# Editing a nanobody against a Streptomyces CdiI domain protein

The starting design is a nanobody that sits against a mostly helical surface of its target, a CdiI immunity protein domain-containing protein from Streptomyces. All the structures and binding effects described here are computed, and none has been measured.

Target sequence: MNQQEVQALLDLIHLDGRVDDLAAAARSASGGRIDEVAHLSPERAIGVLDKFLSGSVSARELTEWAEVVHSLDTIGVTEEHEDLLIQLLFEISTPELFYEISAETCSRWIARLRQAIS

Starting nanobody: EVQLLESGGGLVQPGGSLRLSCAASGFILENYVDSWVRQAPGKGPEWVSGIGVENNKPYYAASVKGRFTISRDNSKNTLYLQMNSLRAEDTAVYYCARHEPVNDSDEDNPRGQGTLVTVSS

Backbone model:
């Protein structure tokens, strides 16, 4: 995978742009590959949740981010926090099964993620 | 038509075991990230366990890790949750769920009706 393709995955992981554009670029860069090239970490997840809290990202955009990140085989989660990060991605991507995306739910997740890395 | 059917719930004593099943139809479980979710009476839903796509790698919530085992039998298109060392706080309705692809803005993620697990002495 070339440098531009890796950057597309990282831009999605960080939610650095419009989620629709980032998702399209990341899917194109992945191209059906199954090797993990980039990883979601607790720190990166906190950064994205903070974008929601600041108003930079809508609930819909956060849900789509979680869905795409979870669906791409080229994006993994860091090994030390696999269970927690997969839970995050599953819950945020399926609010109809769990809870509305809100400042309260995202703040609780940030606290959980900070606890895990402290 | 995509459908999920949970079974295997029941009444069990603390320390006991149960095995839950989730039979899928209309899609191939192996092609998706699948999970178990539970909801206790009067509480919000809680993710319990999930299983990865090609590698069958299992994941668990901290509250169940070491006691529960998720597995998938691809020949039967069925997801399982083996629950050991059950506790009263495991009492809930258990659902299986599939992670939907992005771009399906008008459809809910598939879910079953759930199966009740009651852990009581």
């Amino acid at each position: 995978m070339n440098q531009q393709e890796v950057q597309a995955l990282l831009d999605l992981i960080h939610l650095d742009g419009r989620v629709d554009d980032l998702a399209a670029a990341a899917r194109s860069a992945s191209g059906g590959r199954i090797d993990e090239v980039a990883h979601l970490s607790p720190e990166r997840a906190i950064g994205v949740l903070d974008k929601f809290l600041s108003g930079s990202v809508s609930a819909r955009e956060l849900t789509e981010w979680a869905e795409v990140v979870h669906s791409l085989d080229t994006i993994g989660v860091t090994e030390e926090h696999e269970d927690l990060l997969i839970q995050l991605l599953f819950e945020i991507s399926t609010p109809e099964l769990f809870y509305e995306i809100s400042a309260e739910t995202c703040s609780r997740w940030i606290a959980r993620l900070r606890q895990a890395i402290s | 038509e995509v459908q999920l059917l949970e079974s295997g719930g029941g009444l069990v004593q603390p320390g006991g075991s149960l095995r839950l099943s989730c039979a899928a139809s209309g899609f191939i479980l192996e092609n998706y990230v699948d999970s178990w979710v539970r909801q206790a009476p009067g509480k919000g839903p809680e993710w319990v366990s999930g299983i990865g796509v090609e590698n069958n790698k299992p994941y668990y919530a901290a509250s169940v890790k070491g006691r529960f085992t998720i597995s998938r039998d691809n020949s039967k298109n069925t997801l399982y949750l083996q629950m050991n060392s059950l506790r009263a706080e495991d009492t809930a309705v258990y659902y299986c769920a599939r992670h939907e692809p992005v771009n399906d803005s008008d459809e809910d993620n598939p879910r079953g009706q759930g199966t009740l697990v009651t852990v009581s002495s």

Residues are numbered sequentially along each chain, without an antibody numbering scheme.

The nanobody uses its framework as well as its three binding loops, the CDRs. Framework residues V37, P45 and W47 gather around the target's F98, and W47 also reaches target I86, Q87 and F90. In CDR1, V33 rests on target H70 and S35 on target F90.

Along an acidic stretch, the binder's K57 and K65 form salt bridges with target E82 and D83, respectively. Binder Y59 lies against target E82 and I86, and the backbone of binder Y60 hydrogen-bonds to target D83. From CDR3, H99 reaches target E67, H70, F90 and S93, while N109 meets target E96.

Each mutant is compared with the parent sequence, meaning the best design up to that point.

## H99->Y

Tyrosine replaces the CDR3 histidine that leans on target E67, H70 and F90 and hydrogen-bonds to S93 and the E67 backbone. The modelled interaction gets weaker. The mutant cannot be placed reliably on the target, but a longer ring without histidine's nitrogens may be unable to keep those bonds.

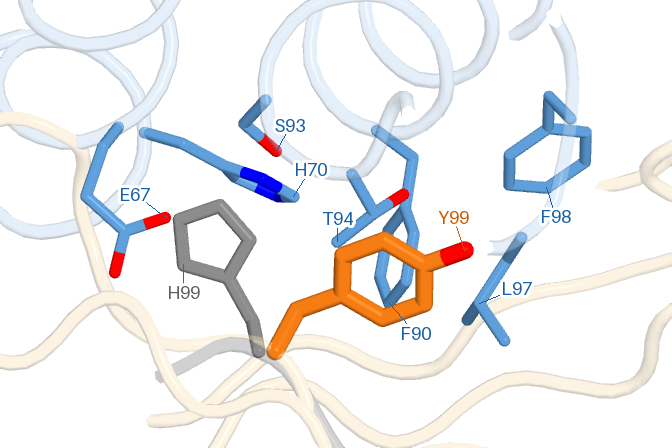
H99->Y laid onto the parent's pose, with the old side chain gray, the new one orange, and target residues including E67, H70, F90 and S93 blue. Here and below, any dashes link polar atoms that lie close in one sampled model; a bond that most other predictions lack is treated as absent in the text.

## Y59->W

In CDR2, the tyrosine lying against target E82 and I86 becomes tryptophan. The calculation has no real preference, so the parent sequence stays. W59 keeps the contact with I86 but not E82, and binder E54 is no longer close to the like charge of target D73. Another aromatic ring seems acceptable here, with small gains and losses perhaps cancelling.

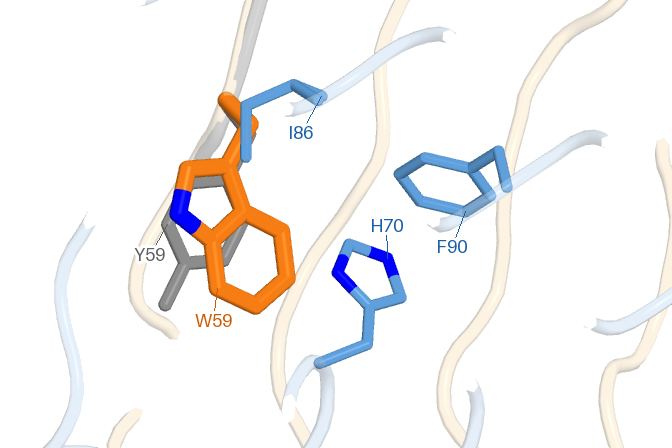
Y59->W near target H70, I86 and F90, with the parent laid onto the mutant's pose.

## A97->D

The binder's A97, at the base of CDR3, only grazes target F90 and L97. Changing it to aspartate is disfavored by the calculation. No dependable pose emerges; a likely difficulty is the cost of stripping water from a charge beside hydrophobic side chains.

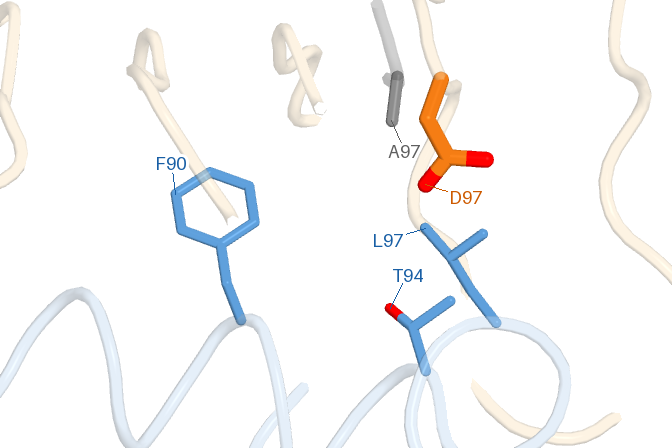
The binder's A97->D beside target F90, T94 and L97.

## Y59->R

Arginine takes the place of the binder's tyrosine over target E82 and I86. The result is a weaker modelled interaction, with an uncertain arrangement of the two chains. A positive charge near E82 looks attractive on paper, but apparently does not make up for losing the ring.

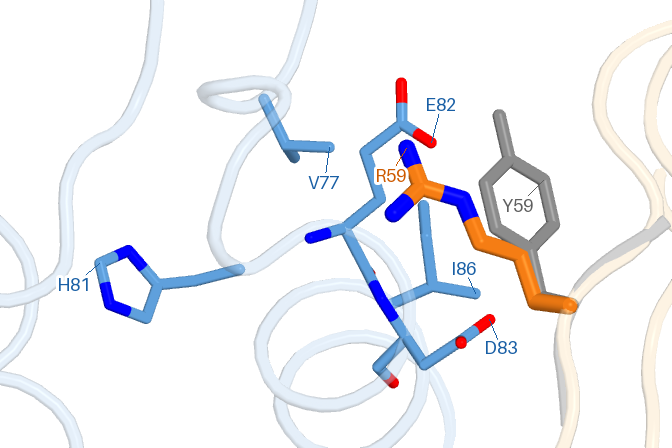
Y59->R laid onto the parent's pose, near target E82, D83 and I86.

## Y59->T

This edit swaps the same tyrosine, next to target E82 and I86, for threonine, which also carries a hydroxyl. The calculation disfavors it. Its contacts cannot be read with confidence, though threonine is probably too short to cover the same surface.

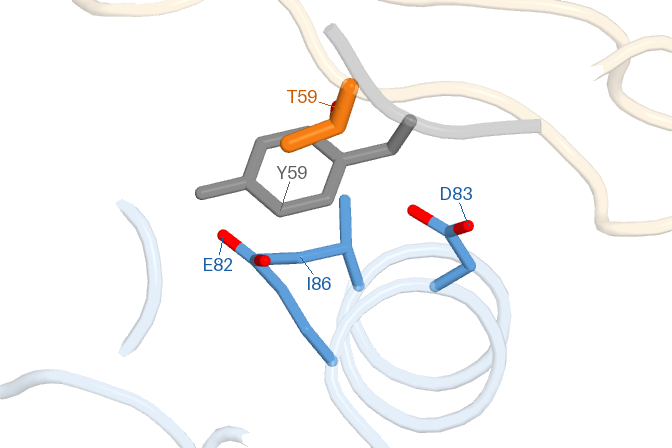
Y59->T with target E82, D83 and I86.

## N109->D

The binder's N109 hydrogen-bonds to target E96 through both backbone and side chain. Turning it into aspartate leaves the modelled interaction about the same, and the edit is not kept. The bonds disappear, and D109 puts a negative charge near E96. These contacts do not explain the tolerance, though aspartate does preserve asparagine's size and polar character.

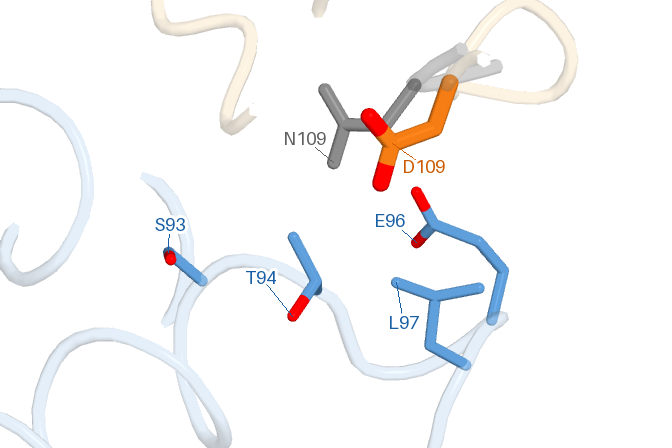
N109->D among target S93, T94, E96 and L97.

## V33->P

Proline replaces the CDR1 valine resting on target H70. The modelled interaction gets much stronger, and this mutant becomes the parent sequence.

P33 keeps H70 and also reaches target F90, while binder H99 stops packing against target E67. Proline's ring often fits well against aromatic side chains, and it restricts the backbone too. Better packing, a steadier loop or both could account for the gain.

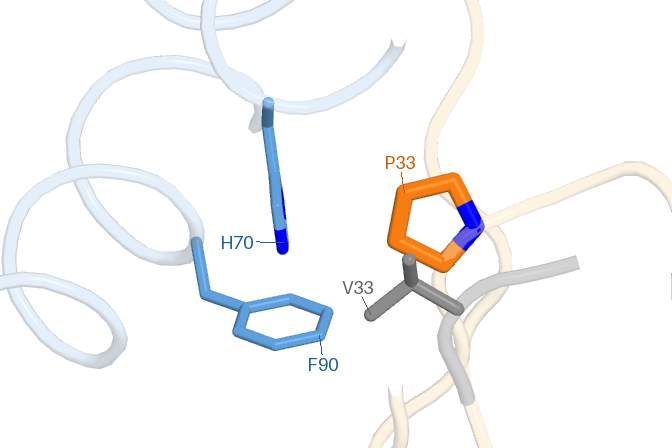
V33->P next to target H70 and F90.

## Y59->M

With P33 in place, the binder's Y59, which contacts target E82 and I86, becomes methionine. This is strongly disfavored by the calculation, which finds no trustworthy pose. Methionine is hydrophobic, but its flexible chain may be a poor substitute for a flat, rigid ring.

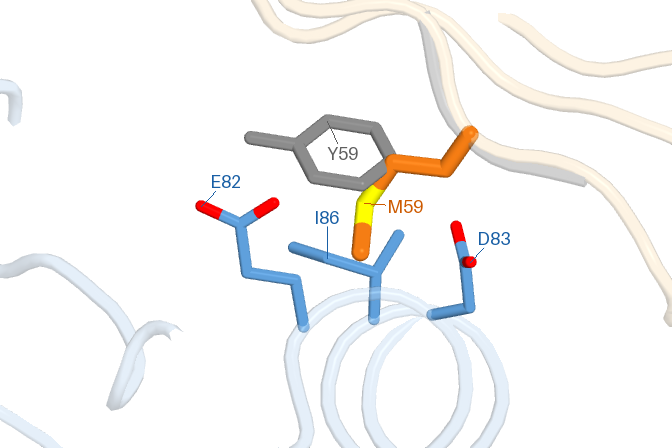
Y59->M laid onto the parent's pose, beside target E82, D83 and I86.

## G50->W

Glycine 50 in the binder's CDR2 makes only glancing contact with target F90. With tryptophan there, the modelled interaction gets far weaker. How the mutant would sit is unclear, but so large a side chain plausibly takes up room that F90 needs.

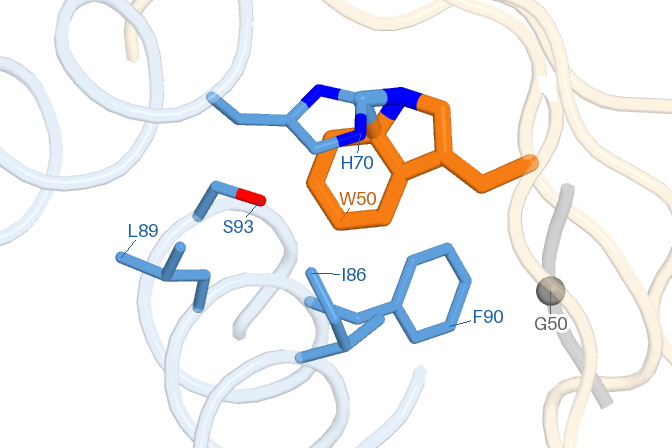
G50->W with target H70, I86, L89, F90 and S93.

## G50->I

Isoleucine, a smaller hydrophobic residue than tryptophan, replaces the same glycine at the edge of target F90. The calculation disfavors it heavily and again gives no reliable placement. Together, the two mutants suggest that this position has little space for bulk, or that the backbone depends on glycine's freedom.

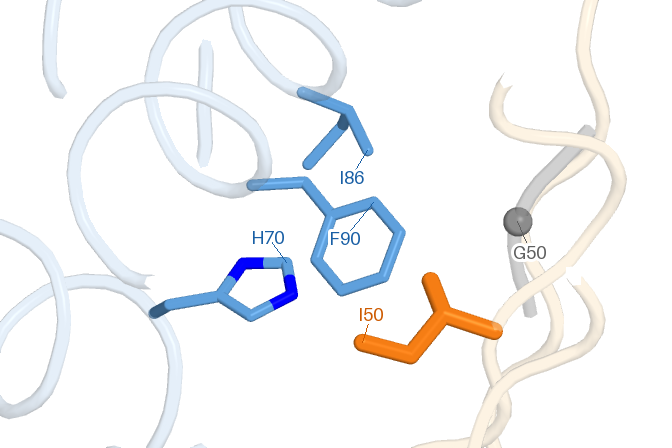
G50->I near target H70, I86 and F90.

## S35->R

The binder's small S35, tucked against target F90, becomes arginine. A much weaker modelled interaction follows. There is no convincing structure to inspect, but a long, charged side chain is probably hard to accommodate against the phenyl ring.

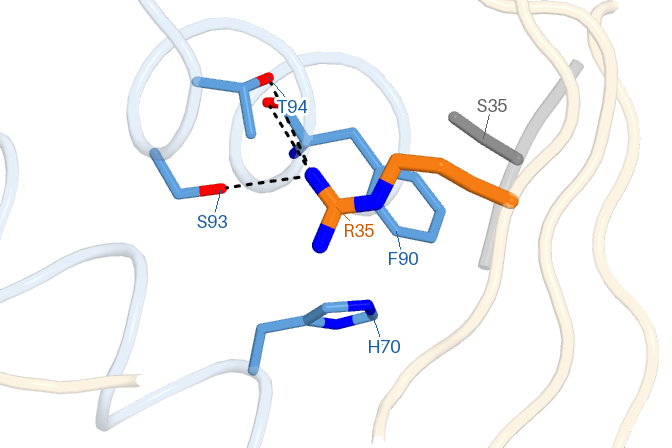
S35->R with target H70, F90, S93 and T94.

## Y59->I

Here isoleucine stands in for the binder's tyrosine on target E82 and I86. The mutant is disfavored by a wide margin in the calculation, and its pose is unresolved. As with methionine, hydrophobicity alone seems insufficient: a branched side chain cannot offer an aromatic face.

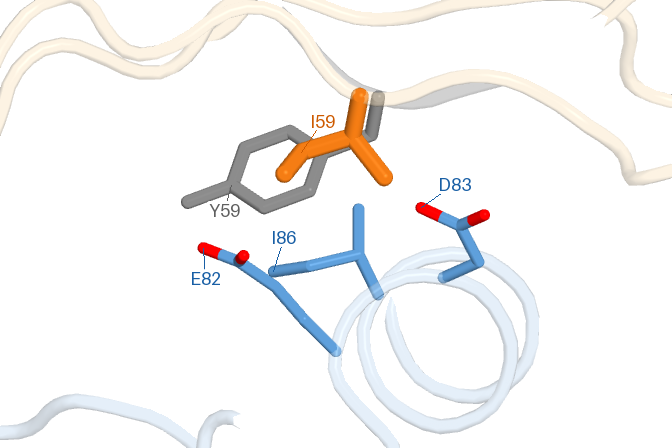
Y59->I beside target E82, D83 and I86.

## P101->L

In CDR3, P101 lies against target E67 and is changed to leucine. The calculation strongly favors the edit, so the parent sequence now carries both P33 and L101.

The leucine contacts target S71, about one helical turn along from E67. It may reach a better packing position, and removing proline may also let the loop settle differently. The exchange of contacts does not by itself explain so large a gain.

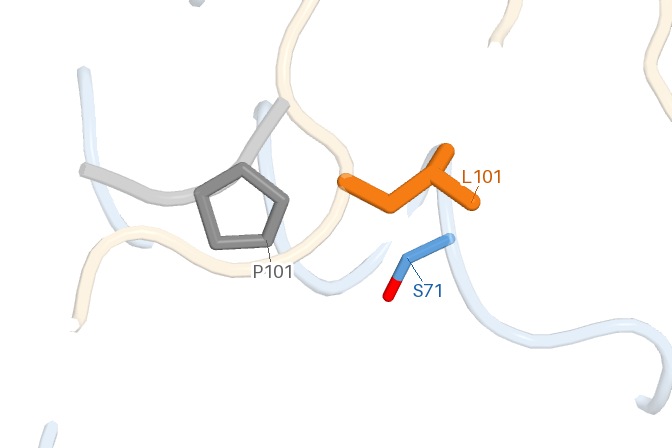
P101->L at target S71, with the earlier binder laid onto the mutant's pose.

## S35->W

Tryptophan replaces the CDR1 serine that touches target F90. The modelled interaction weakens sharply. W35 reaches target F90, T94 and L97, but binder H99 loses its own contact with F90. As with arginine, size is the likely problem: a residue can touch more of the target while crowding out a useful neighbor.

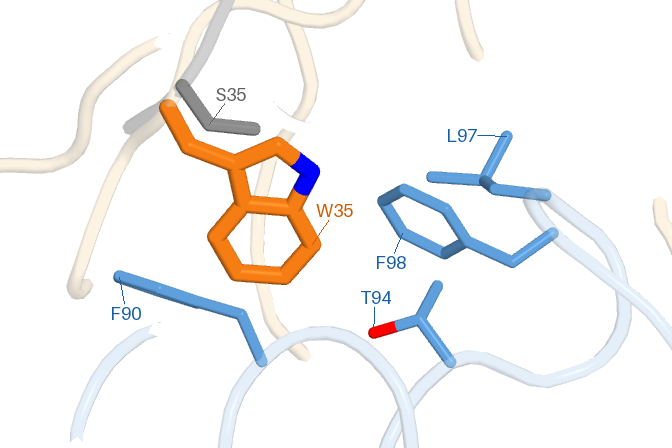
S35->W among target F90, T94, L97 and F98.

## N109->Y

The binder's N109, hydrogen-bonded to target E96, becomes tyrosine. This mutant is heavily disfavored by the calculation. Y109 trades the bond for packing against target T94 and L97, and the nanobody shifts. Binder P33, W47 and K65 lose their packing against target F90, E91 and D83, respectively. Making room for the ring appears to disturb the wider interface.

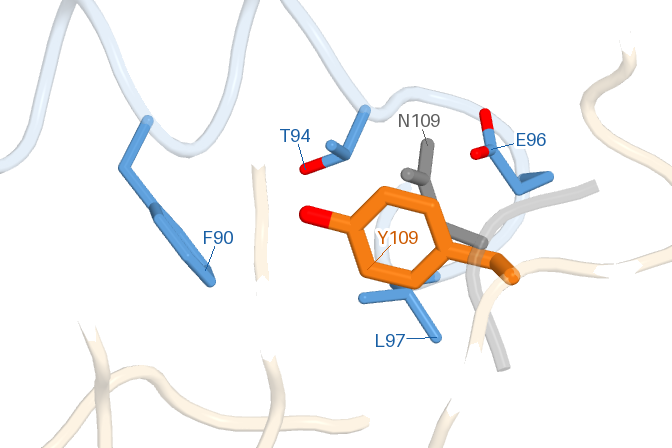
N109->Y with target F90, T94, E96 and L97.

## L101->N

Asparagine, similar in size but polar, replaces the CDR3 leucine resting on target S71. The modelled interaction gets much weaker. N101 only brushes target E67, and the S71 contact is gone. This suggests that leucine's advantage involves its nonpolar side chain, beyond simply removing proline.

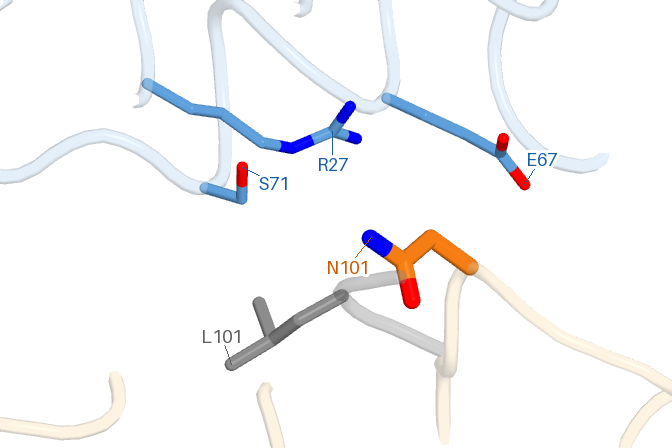
L101->N near target R27, E67 and S71.

## H99->F

In the current parent sequence, binder H99 sits against target F90 and T94 and hydrogen-bonds to T94. Substituting phenylalanine is strongly disfavored by the calculation. F99 touches target E67, H70, F90 and S93 in a shifted pose, while packing is lost between binder P33 and target F90, and between binder K65 and target D83. Taken with the tyrosine mutant, this points to a need for histidine's compact, hydrogen-bonding ring.

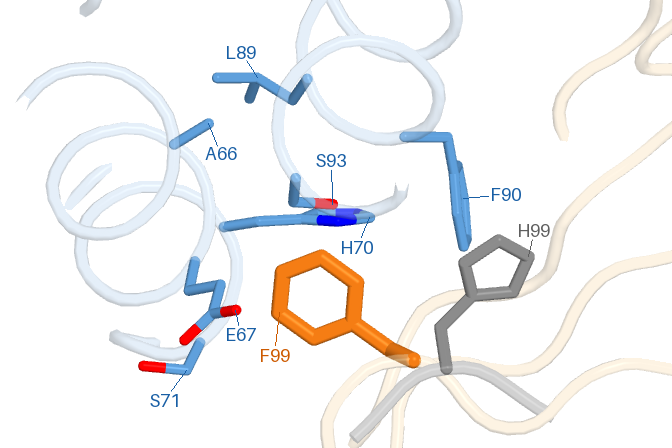
H99->F with target residues including E67, H70, F90 and S93.

## N109->M

Methionine replaces the CDR3 asparagine that bonds to target E96. The modelled interaction comes out far weaker. Like tyrosine, M109 lies against target T94 and L97. Binder Y59 gains contact with target D83, but binder P33 loses target F90, binder W47 loses target E91, and binder H99 loses its hydrogen bond to target T94.

Since aspartate is tolerated in an earlier parent sequence, added hydrophobic bulk is a likelier cause than the missing E96 bond alone.

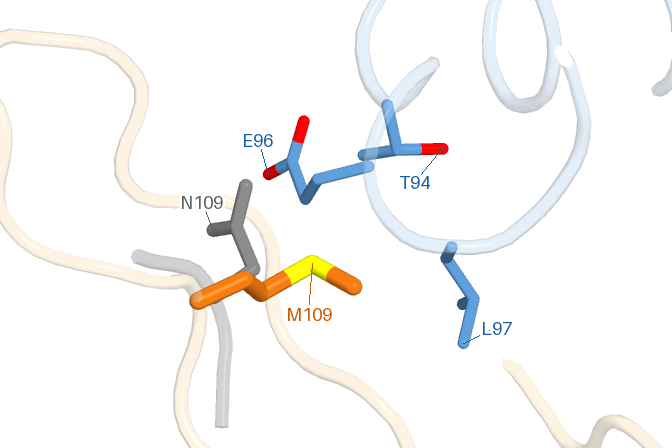
N109->M beside target T94, E96 and L97.

## Y59->M with P33 and L101

Methionine again replaces the binder's tyrosine at target E82 and I86, this time with L101 present. The calculation strongly disfavors it, and no pose can be trusted. The change in CDR3 does not seem to relieve the need for a ring in CDR2.

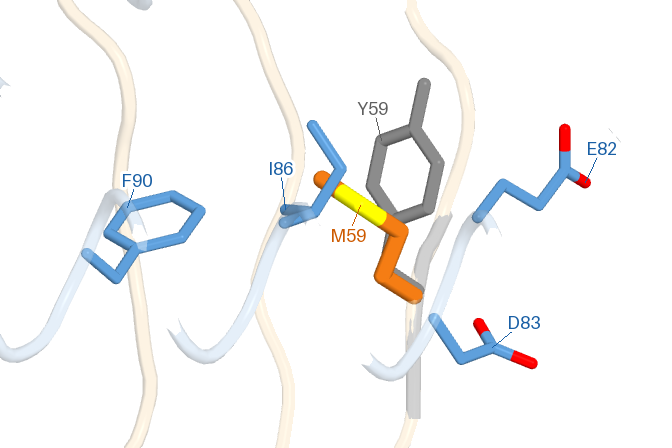
Y59->M laid onto the parent's pose, with target E82, D83, I86 and F90.

## The design with V33->P and P101->L

The best design in the series carries V33->P and P101->L. Its modelled interaction is much stronger than that of the starting nanobody, and its interface is predicted with confidence.

Final nanobody: EVQLLESGGGLVQPGGSLRLSCAASGFILENYPDSWVRQAPGKGPEWVSGIGVENNKPYYAASVKGRFTISRDNSKNTLYLQMNSLRAEDTAVYYCARHELVNDSDEDNPRGQGTLVTVSS

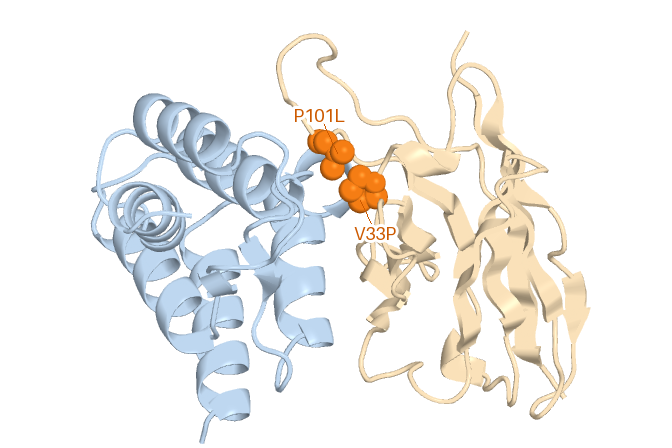
The whole final complex, with the target pale blue, the binder pale orange, and the changed side chains P33 and L101 as orange spheres.

## What this target wants from a binder

The predicted interface centers on target F90, surrounded by binder P33, S35, W47 and H99, and on target F98, held by binder V37, P45 and W47. Binder K57 and K65 complement the target's acidic E82 and D83. These lysines and the framework contacts are never edited, so their importance is inferred from the structure alone.

The predictions favor proline at binder position 33, against target H70 and F90, and nonpolar leucine at 101, against target S71. At binder position 59 they favor an aromatic ring over target I86, with tyrosine and tryptophan about equal. Histidine is preferred at binder position 99, where it can both pack and hydrogen-bond, and a small polar residue suits 109.

The calculation argues against bulky side chains at binder positions 35 and 50, aspartate at 97, larger aromatic rings at 99, and large hydrophobic residues at 109. It also disfavors every non-aromatic replacement tried at 59. Above all, the predictions favor side chains that preserve the close fit around target F90, since new local contacts do not pay off in the mutants that disturb it.